# Side-chain changes in a minibinder against an ANTAR domain-containing protein

The target is a bacterial ANTAR domain-containing protein.

Target sequence: MTDIQDQRDQLETRLARADAVLKLLASANGIDVETLQSVALDASDHVQEARQLCQLLASSQQKGPALSRRPHDHMTVRVFQRPPAAL

Starting binder sequence: MSEEDKIMIKIIKLIGKIVKVIIKQYKKLIDKVSDKEKKIIKDGVKKLKAMLEEAAEFLDYIDDEELADEGYEILEERDKDLEELLKKLD

Predicted starting complex, target first:
């Protein structure tokens, strides 16, 4: 069973790896499309895992969505809502 | 400001950096790629947009309104950049 400190350590590791990949990618010259796609997926995987770890940490501290927070209208112009999970 | 909010905004900022760097690299390639390679780039843009959508849901967990606003602004700017790139691909 993973504790909070271990989850935070894994989270920081994933963020550091994603940042390192980004620094290499930002300085790269002559990179082809397939290599760029592969590197992008790798960075995305690290960030996705960090996001999932952070969500687990929020749940373990019983941090739900900020239901008491009033919605911000500046974001209503964008469709960032996902369809509900249908199962 | 909670520790969780600091971590969450760090994740959002990193997502923004990832998208920004990838867009820059796609722009370097766009005039040099075949039509098939353009389809690979379009698929990449779709995946980046999906990542931004998931990140926006993640921002619902940020209690600090100023941090949440900062996060949404980052994601919105990157989504705009992705839309501009799609227009150049067609």
């Amino acid at each position: 069973m993973t504790d909070i400190q271990d989850q935070r350590d894994q989270l920081e590791t994933r963020l550091a790896r994603a940042d390192a990949v980004l620094k290499l990618l930002a300085s790269a010259n002559g990179i082809d499309v397939e290599t760029l796609q592969s590197v992008a997926l790798d960075a995305s995987d690290h960030v996705q895992e960090a996001r999932q770890l952070c969500q687990l940490l929020a749940s373990s501290q019983q941090k739900g969505p900020a239901l008491s927070r009033r919605p911000h209208d500046h974001m209503t112009v964008r469709v960032f809502q996902r369809p509900p999970a249908a199962l | 400001m909670s520790e969780e909010d600091k971590i969450m905004i760090k994740i959002i900022k990193l997502i923004g950096k990832i998208v920004k760097v990838i867009i820059k690299q796609y722009k370097k390639l766009i005039d040099k790629v075949s039509d098939k390679e353009k389809k690979i780039i379009k698929d990449g843009v779709k995946k980046l947009k999906a990542m931004l959508e998931e990140a926006a849901e993640f921002l619902d967990y940020i209690d600090d309104e100023e941090l949440a606003d900062e996060g949404y602004e980052i994601l919105e700017e990157r989504d705009k950049d992705l839309e501009e790139l799609l227009k150049k691909l067609d």

All structures and effects on binding described here are computed predictions, not measurements.

## Glutamate at 63

With glutamate in place of the binder's Asp63, predicted binding is essentially unchanged from the starting design, which serves as the reference. This loop aspartate forms a salt bridge with target Lys63, whereas the longer glutamate finds no lasting partner. The bridge therefore appears dispensable, and the change is not kept.

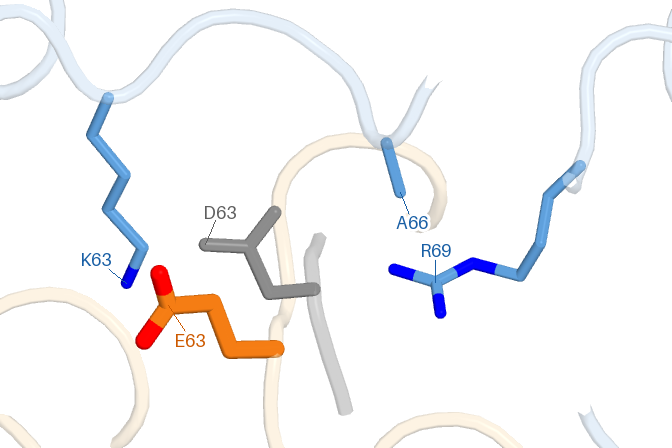
Glutamate (orange) in place of binder Asp63 (gray), with target Lys63, Ala66 and Arg69 (blue). Each close-up shows one of several predicted models, with close polar atoms joined by dashes; the text counts only contacts that most of the models share.

## Valine at 11, lysine at 25

With valine in place of binder Ile11 and lysine in place of Gln25, the variant's predicted grip is no tighter or looser than before. Both lie in the first helix. Valine retains target Leu15 and Ala50 but loses Cys54. Glutamine hydrogen-bonds to the target backbone at Leu25, and lysine extends this to Ala26 and Ala28. A loss and a gain may cancel; neither change is kept.

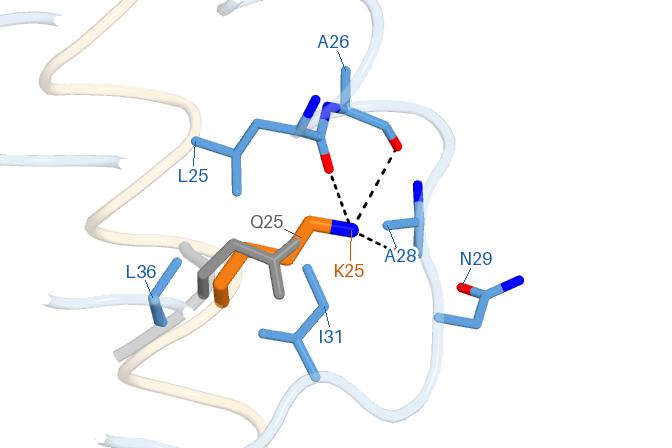
Lysine in place of binder Gln25, with target Leu25, Ala26, Ala28 and Leu36.

## Alanine at 40 and 44, glutamine at 69

Alanine in place of both Ile40 and Gly44, with glutamine in place of Asp69, reduces the binder's predicted affinity relative to the reference. Ile40, in its second helix, rests against target Val33 and Gln37, while the other two residues only graze the target. Lost isoleucine packing is a plausible cause, but the variant cannot be placed reliably and the changes are not separated.

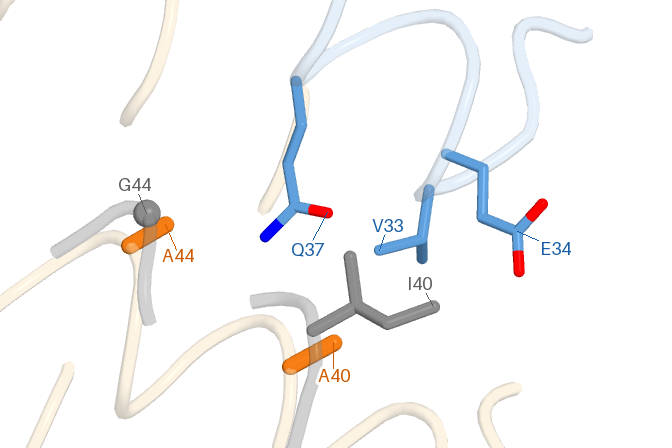
Alanine in place of binder Ile40 and Gly44, with target Val33, Glu34 and Gln37.

## Asparagine at 25

For asparagine in place of binder Gln25, the predicted result is a decrease in binding. Glutamine bonds to the backbone of target Leu25 and lies against Leu25 and Leu36. Asparagine, one carbon shorter, may be unable to bring its amide that far, although the modelled complex is too uncertain to confirm this.

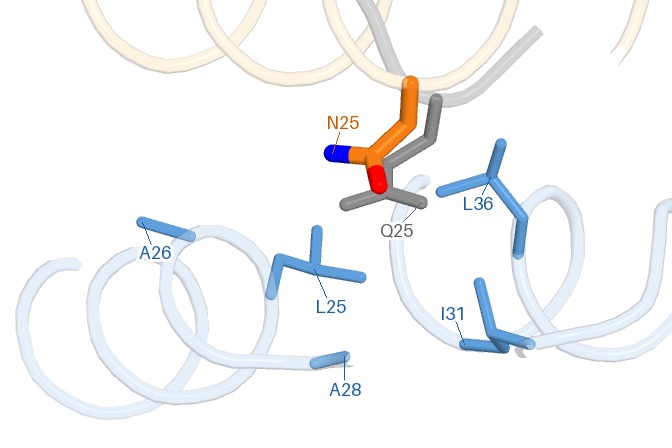
Asparagine in place of binder Gln25, with target Leu25, Ala26, Ala28 and Leu36.

## Leucine at 65

The variant with leucine in place of binder Glu65 is expected to hold the target about as firmly as before. This third-helix glutamate only brushes target Arg69, Arg70 and His72, and leucine makes no persistent contact. Little seems to be lost or gained, and the reference stands.

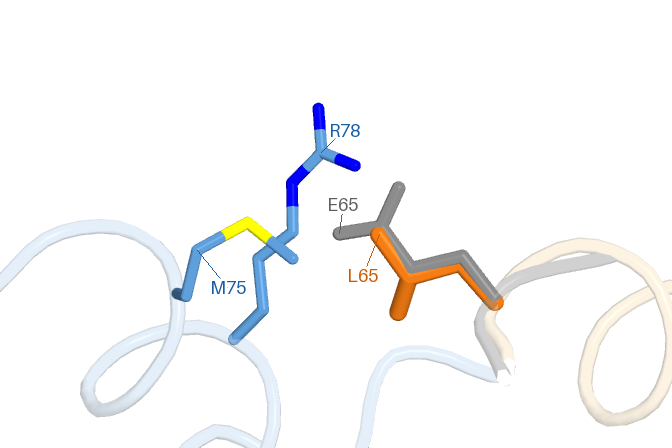
Leucine in place of binder Glu65, with the earlier binder overlaid on the new pose and target Met75 and Arg78 shown.

## Arginine at 5, asparagine at 63, aspartate at 76

Arginine in place of binder Asp5, asparagine in place of Asp63 and aspartate in place of Glu76 together do essentially nothing to predicted binding. Both salt bridges to target Lys63 disappear, as does the packing of binder Tyr61 against target Gly64 and Pro65. Possibly in compensation, the asparagine meets target Leu67 and binder Leu52 reaches target Phe80. Binder position 76 has little contact either way. The starting design remains the reference.

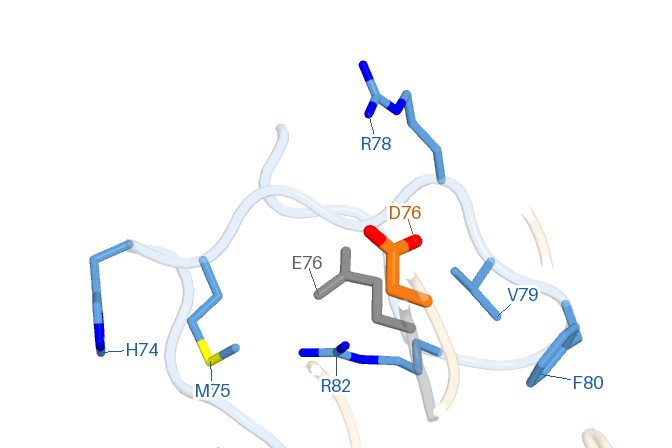
Aspartate in place of binder Glu76, with target Met75, Arg78 and Phe80.

## Isoleucine at 14, arginine at 17, valine at 22

For isoleucine in place of binder Leu14, arginine in place of Lys17 and valine in place of Ile22, the prediction is a large increase in binding. This variant becomes the reference.

Arginine preserves lysine's contact with target Leu22 and adds a salt bridge to Asp19. Isoleucine keeps target Leu15 and Val47 but leaves Ala18 and Asp19, while the smaller valine only skims target Leu25 and Ala40. Pairing the target's aspartate with a positive group instead of a leucine is an attractive explanation, but the gain belongs to the three changes jointly.

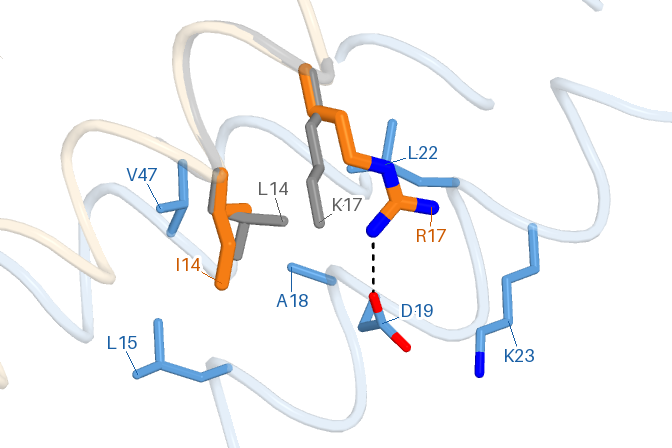
Isoleucine in place of binder Leu14 and arginine in place of Lys17, with target Leu15, Asp19, Leu22 and Val47.

## Leucine at 58, glutamate at 63

With leucine in place of binder Phe58 and glutamate in place of Asp63, the modelled grip is far looser. The second-helix phenylalanine covers target Arg51, Cys54 and Gln55; leucine misses Cys54. Glutamate gives up the aspartate's bonds to target Lys63 and Arg69. Since glutamate alone is neutral in the starting design, suspicion falls on the missing ring, though that change is not isolated.

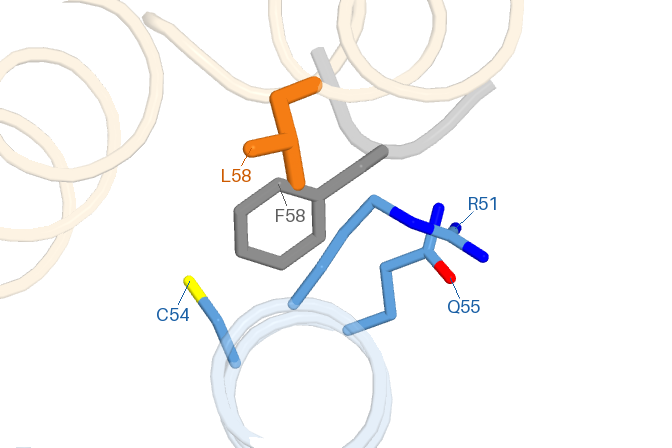
Leucine in place of binder Phe58, with target Arg51, Cys54 and Gln55.

## Aspartate at 11, glutamine at 40

Aspartate in place of binder Ile11, with glutamine in place of Ile40, greatly reduces predicted binding. Aspartate forms a salt bridge with target Arg51 but abandons Leu15, Ala50 and Cys54. Glutamine keeps target Val33 and a backbone hydrogen bond to Gln37, while losing the packing against Gln37. The new bridge probably cannot repay the cost of placing a charge on a largely nonpolar patch.

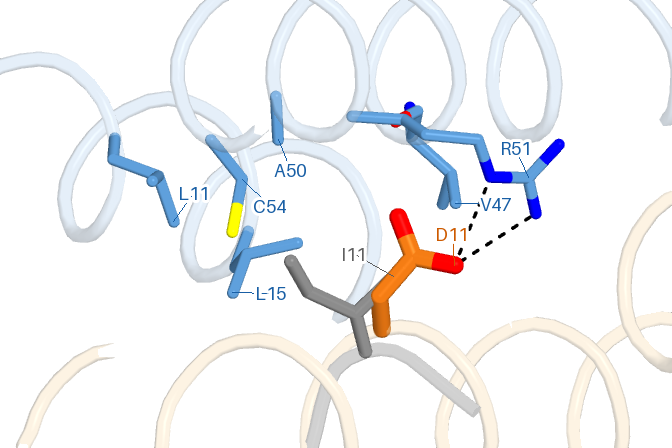
Aspartate in place of binder Ile11, with target Leu15, Ala50, Arg51 and Cys54.

## Aspartate at 10, lysine at 65

For aspartate in place of binder Lys10 and lysine in place of Glu65, computed binding shows a large decrease. In the reference, binder Lys10 pairs with target Glu12 and lies along Leu15, while binder Glu65 touches target Arg69. Neither replacement holds a contact. Each reversal puts like charges near one another, so repulsion at either site could contribute.

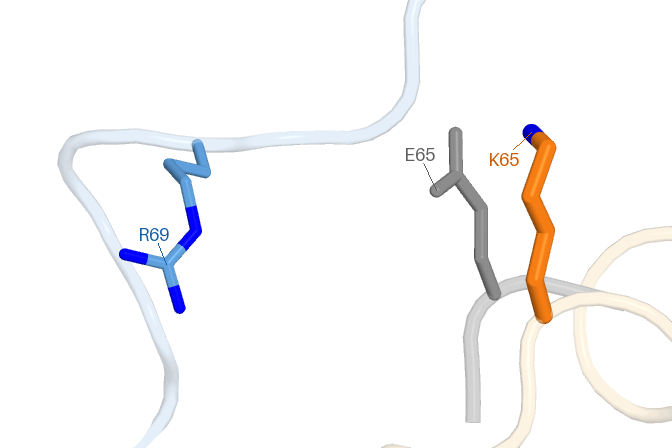
Lysine in place of binder Glu65, with target Arg69.

## Isoleucine at 4, methionine at 17, lysine at 18

With isoleucine in place of binder Glu4, methionine in place of Arg17 and lysine in place of Ile18, the predicted hold is looser than before. Isoleucine trades a salt bridge with target Arg8 for contact with Leu53, Leu57 and Lys63. Methionine forfeits the bridge to target Asp19, and lysine leaves target Val47 to bond with Asp42 and His46. The binder shifts, and its Ile11 loses target Arg51 and Cys54. With so much rearranged, no single change can be blamed.

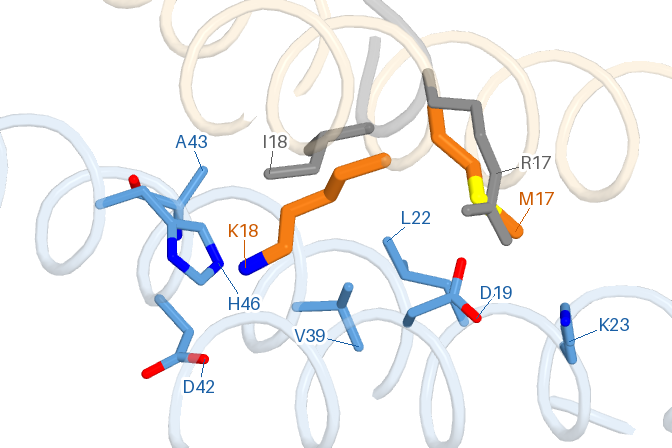
Lysine in place of binder Ile18 and methionine in place of Arg17, with target Asp19, Leu22, Asp42 and His46.

## Aspartate at 51

Relative to the reference, aspartate in place of binder Met51 sharply reduces predicted binding. Both side chains touch target Ser44 from the second helix, and aspartate even adds a hydrogen bond to it. However, binder Ile14 and Ile18 lose target Val47, and binder Ile11 loses target Arg51. A partly buried carboxylate is costly to strip of water and may unsettle this neighbouring packing.

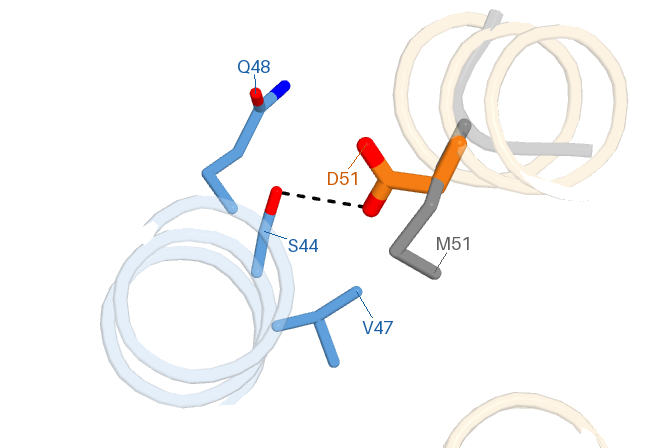
Aspartate in place of binder Met51, with target Ser44, Val47 and Gln48.

## Isoleucine at 21

For isoleucine in place of binder Val21, the predicted difference in binding is negligible. Valine already sits against target Leu25 and Ala26, and isoleucine adds Leu22. The site seems to accept the extra carbon without rewarding it, so valine stays.

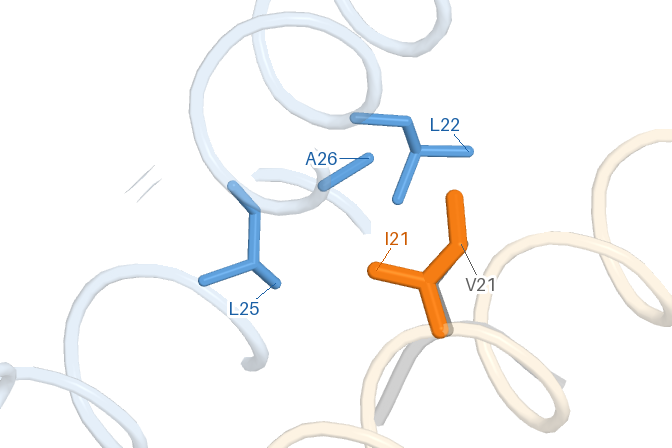
Isoleucine in place of binder Val21, with target Leu22, Leu25 and Ala26.

## Isoleucine at 4

With isoleucine in place of binder Glu4 as its only change, the variant's predicted grip is tighter, and it becomes the reference. Near the start of the first helix, a salt bridge to target Arg8 gives way to packing against Leu57, Ala58, Gln61 and Lys63. Binder Glu3 takes over the bridge, and binder Ile7 gains target Cys54. The benefit plausibly comes from covering more surface while preserving the charge pair. It also suggests that the earlier loss involving this isoleucine arises from its companion changes.

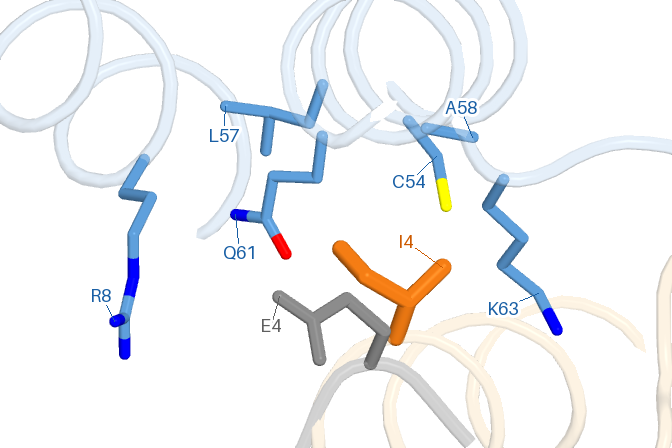
Isoleucine in place of binder Glu4, with target Arg8, Leu57, Ala58, Gln61 and Lys63.

## Lysine at 11, arginine at 62

Lysine in place of binder Ile11, with arginine in place of Ile62, greatly reduces expected binding. Binder Ile11 nestles among target Leu15, Ala50, Arg51 and Cys54, whereas the loop isoleucine scarcely reaches target Ala66. No dependable arrangement emerges for the variant. A positive charge in that nonpolar patch, beside target Arg51, is a likely cause, though the loop change may also matter.

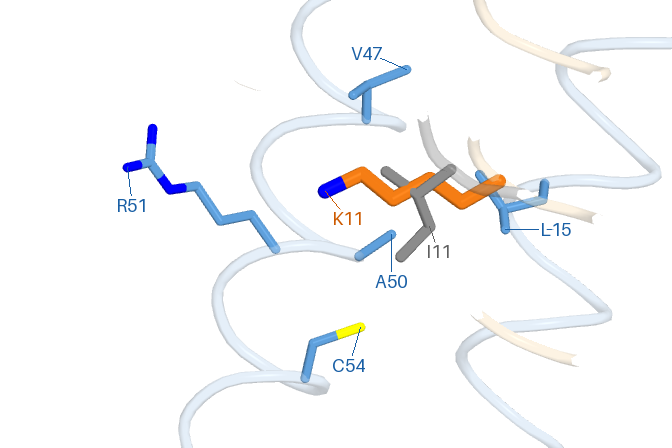
Lysine in place of binder Ile11, with target Leu15, Ala50, Arg51 and Cys54.

## Valine at 11

For valine in place of binder Ile11 alone, the computed effect is a decrease in binding. Valine retains target Leu15 and Arg51 but loses Ala50 and Cys54. Both side chains are nonpolar and branched, so in this reference the extra reach of isoleucine appears to count.

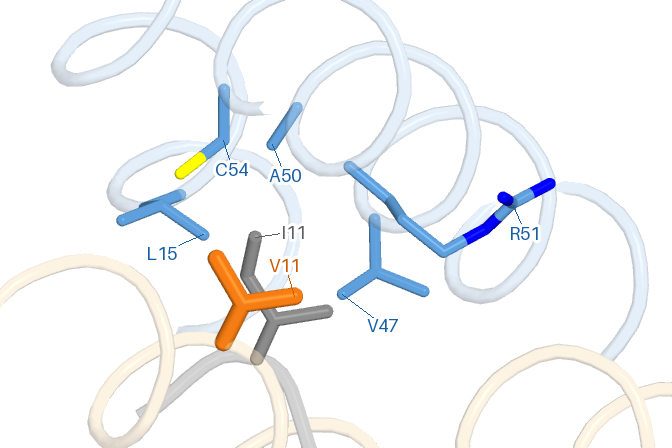
Valine in place of binder Ile11, with target Leu15, Ala50, Arg51 and Cys54.

## Valine at 40, isoleucine at 61, serine at 68

With valine in place of binder Ile40, isoleucine in place of Tyr61 and serine in place of Ala68, the modelled hold is looser. Valine keeps target Val33 but loses Glu34 and Gln37. Tyrosine's packing against target Gly64 and Pro65 disappears, along with its backbone hydrogen bond to Lys63, while binder position 68 remains marginal. Thinner packing at either of the first two sites could be responsible.

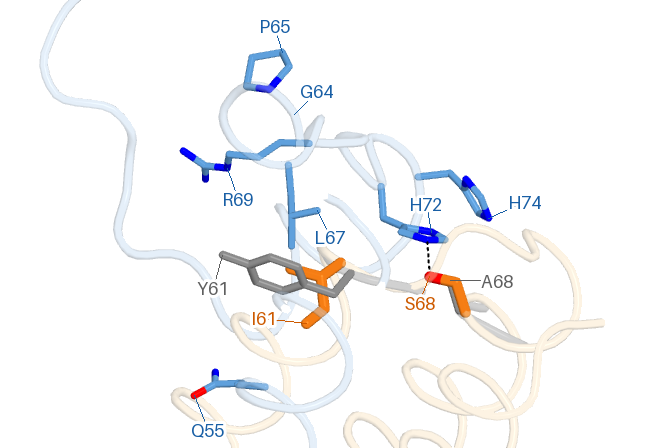
Isoleucine in place of binder Tyr61 and serine in place of Ala68, with target Gly64, Pro65, Arg69 and His72.

## Glutamate at 18, lysine at 25

Glutamate in place of binder Ile18, with lysine in place of Gln25, improves predicted binding, and both changes pass into the reference. Glutamate keeps target Leu22 and Ala43, leaves Val47 and hydrogen-bonds to Ser44. Lysine bonds to the target backbone at Ala26 as well as at Leu25 and Ala28.

Glutamate's carbon stem may preserve packing while its tip finds a polar partner, and lysine's charge suits the exposed carbonyls at the end of a target helix. Neither change is tested alone, so their shares remain unknown.

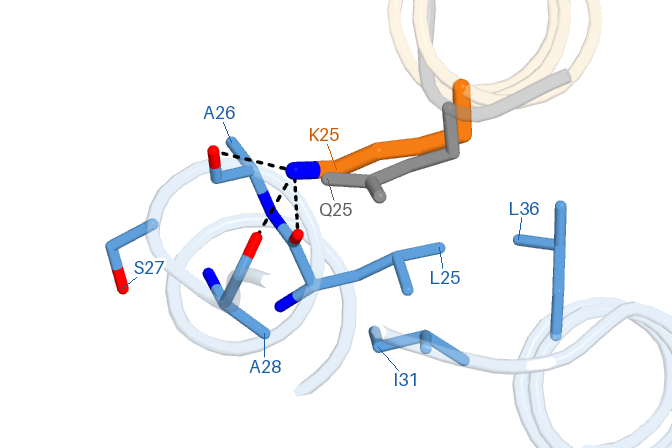
Lysine in place of binder Gln25, with target Leu25, Ala26, Ala28 and Leu36.

## Leucine at 7, valine at 11

For leucine in place of binder Ile7 and valine in place of Ile11, predicted binding is about the same, and neither is kept. Both positions lose target Cys54; leucine retains target Leu11, and valine exchanges target Leu15 for Arg51. Binder Ile14 gains target Asp19, Leu22 and Val47, which may offset the cost seen with valine alone.

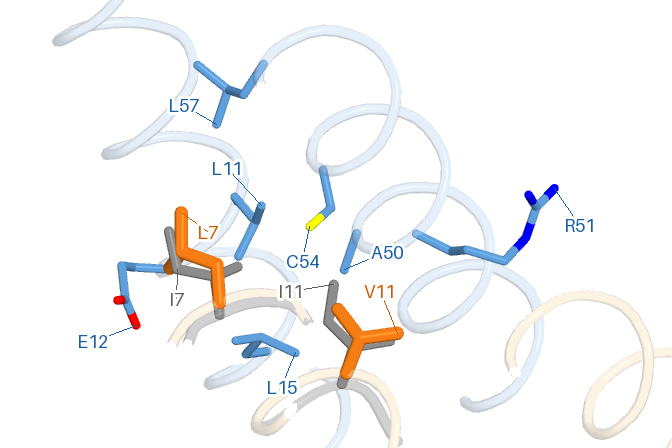
Valine in place of binder Ile11 and leucine in place of Ile7, with target Leu11, Leu15, Ala50, Arg51 and Cys54.

## The resulting design and what the predictions favor

The best design carries Ile4, Ile14, Arg17, Glu18, Val22 and Lys25. Its interface is modelled with confidence, and it is predicted to bind far better than the starting design.

Final binder sequence: MSEIDKIMIKIIKIIGREVKVVIKKYKKLIDKVSDKEKKIIKDGVKKLKAMLEEAAEFLDYIDDEELADEGYEILEERDKDLEELLKKLD

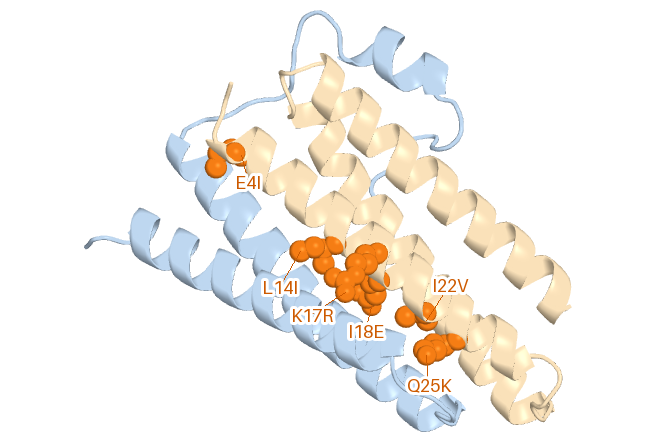
The final complex, with the target pale blue, the binder pale orange and side chains that differ from the start as orange spheres.

The predictions favor a first helix that offers a nonpolar face to the target. Binder Ile4 covers target Leu57 and Ala58, the only gain traced to a single change. Binder Ile7, Ile11 and Ile14 continue across target Leu11, Leu15, Ala50 and Cys54, and either valine or isoleucine serves at binder position 21. Long polar side chains complement this face: binder Lys10 pairs with target Glu12, Arg17 with target Asp19, Glu18 with target Ser44, and Lys25 with the target backbone. Support for each of these comes from combined changes.

On the binder's second helix, the predictions favor retaining Met51 and, less directly, the bulky Ile40, Phe58 and Tyr61. The salt bridges to target Lys63 appear dispensable, at least in the starting design. They disfavor a charge at binder position 11, aspartate at 51, asparagine at 25 and the paired charge reversals at 10 and 65, while variants with valine at 11 at best break even. Overall, they favor new polar bonds where most of the surrounding nonpolar packing survives.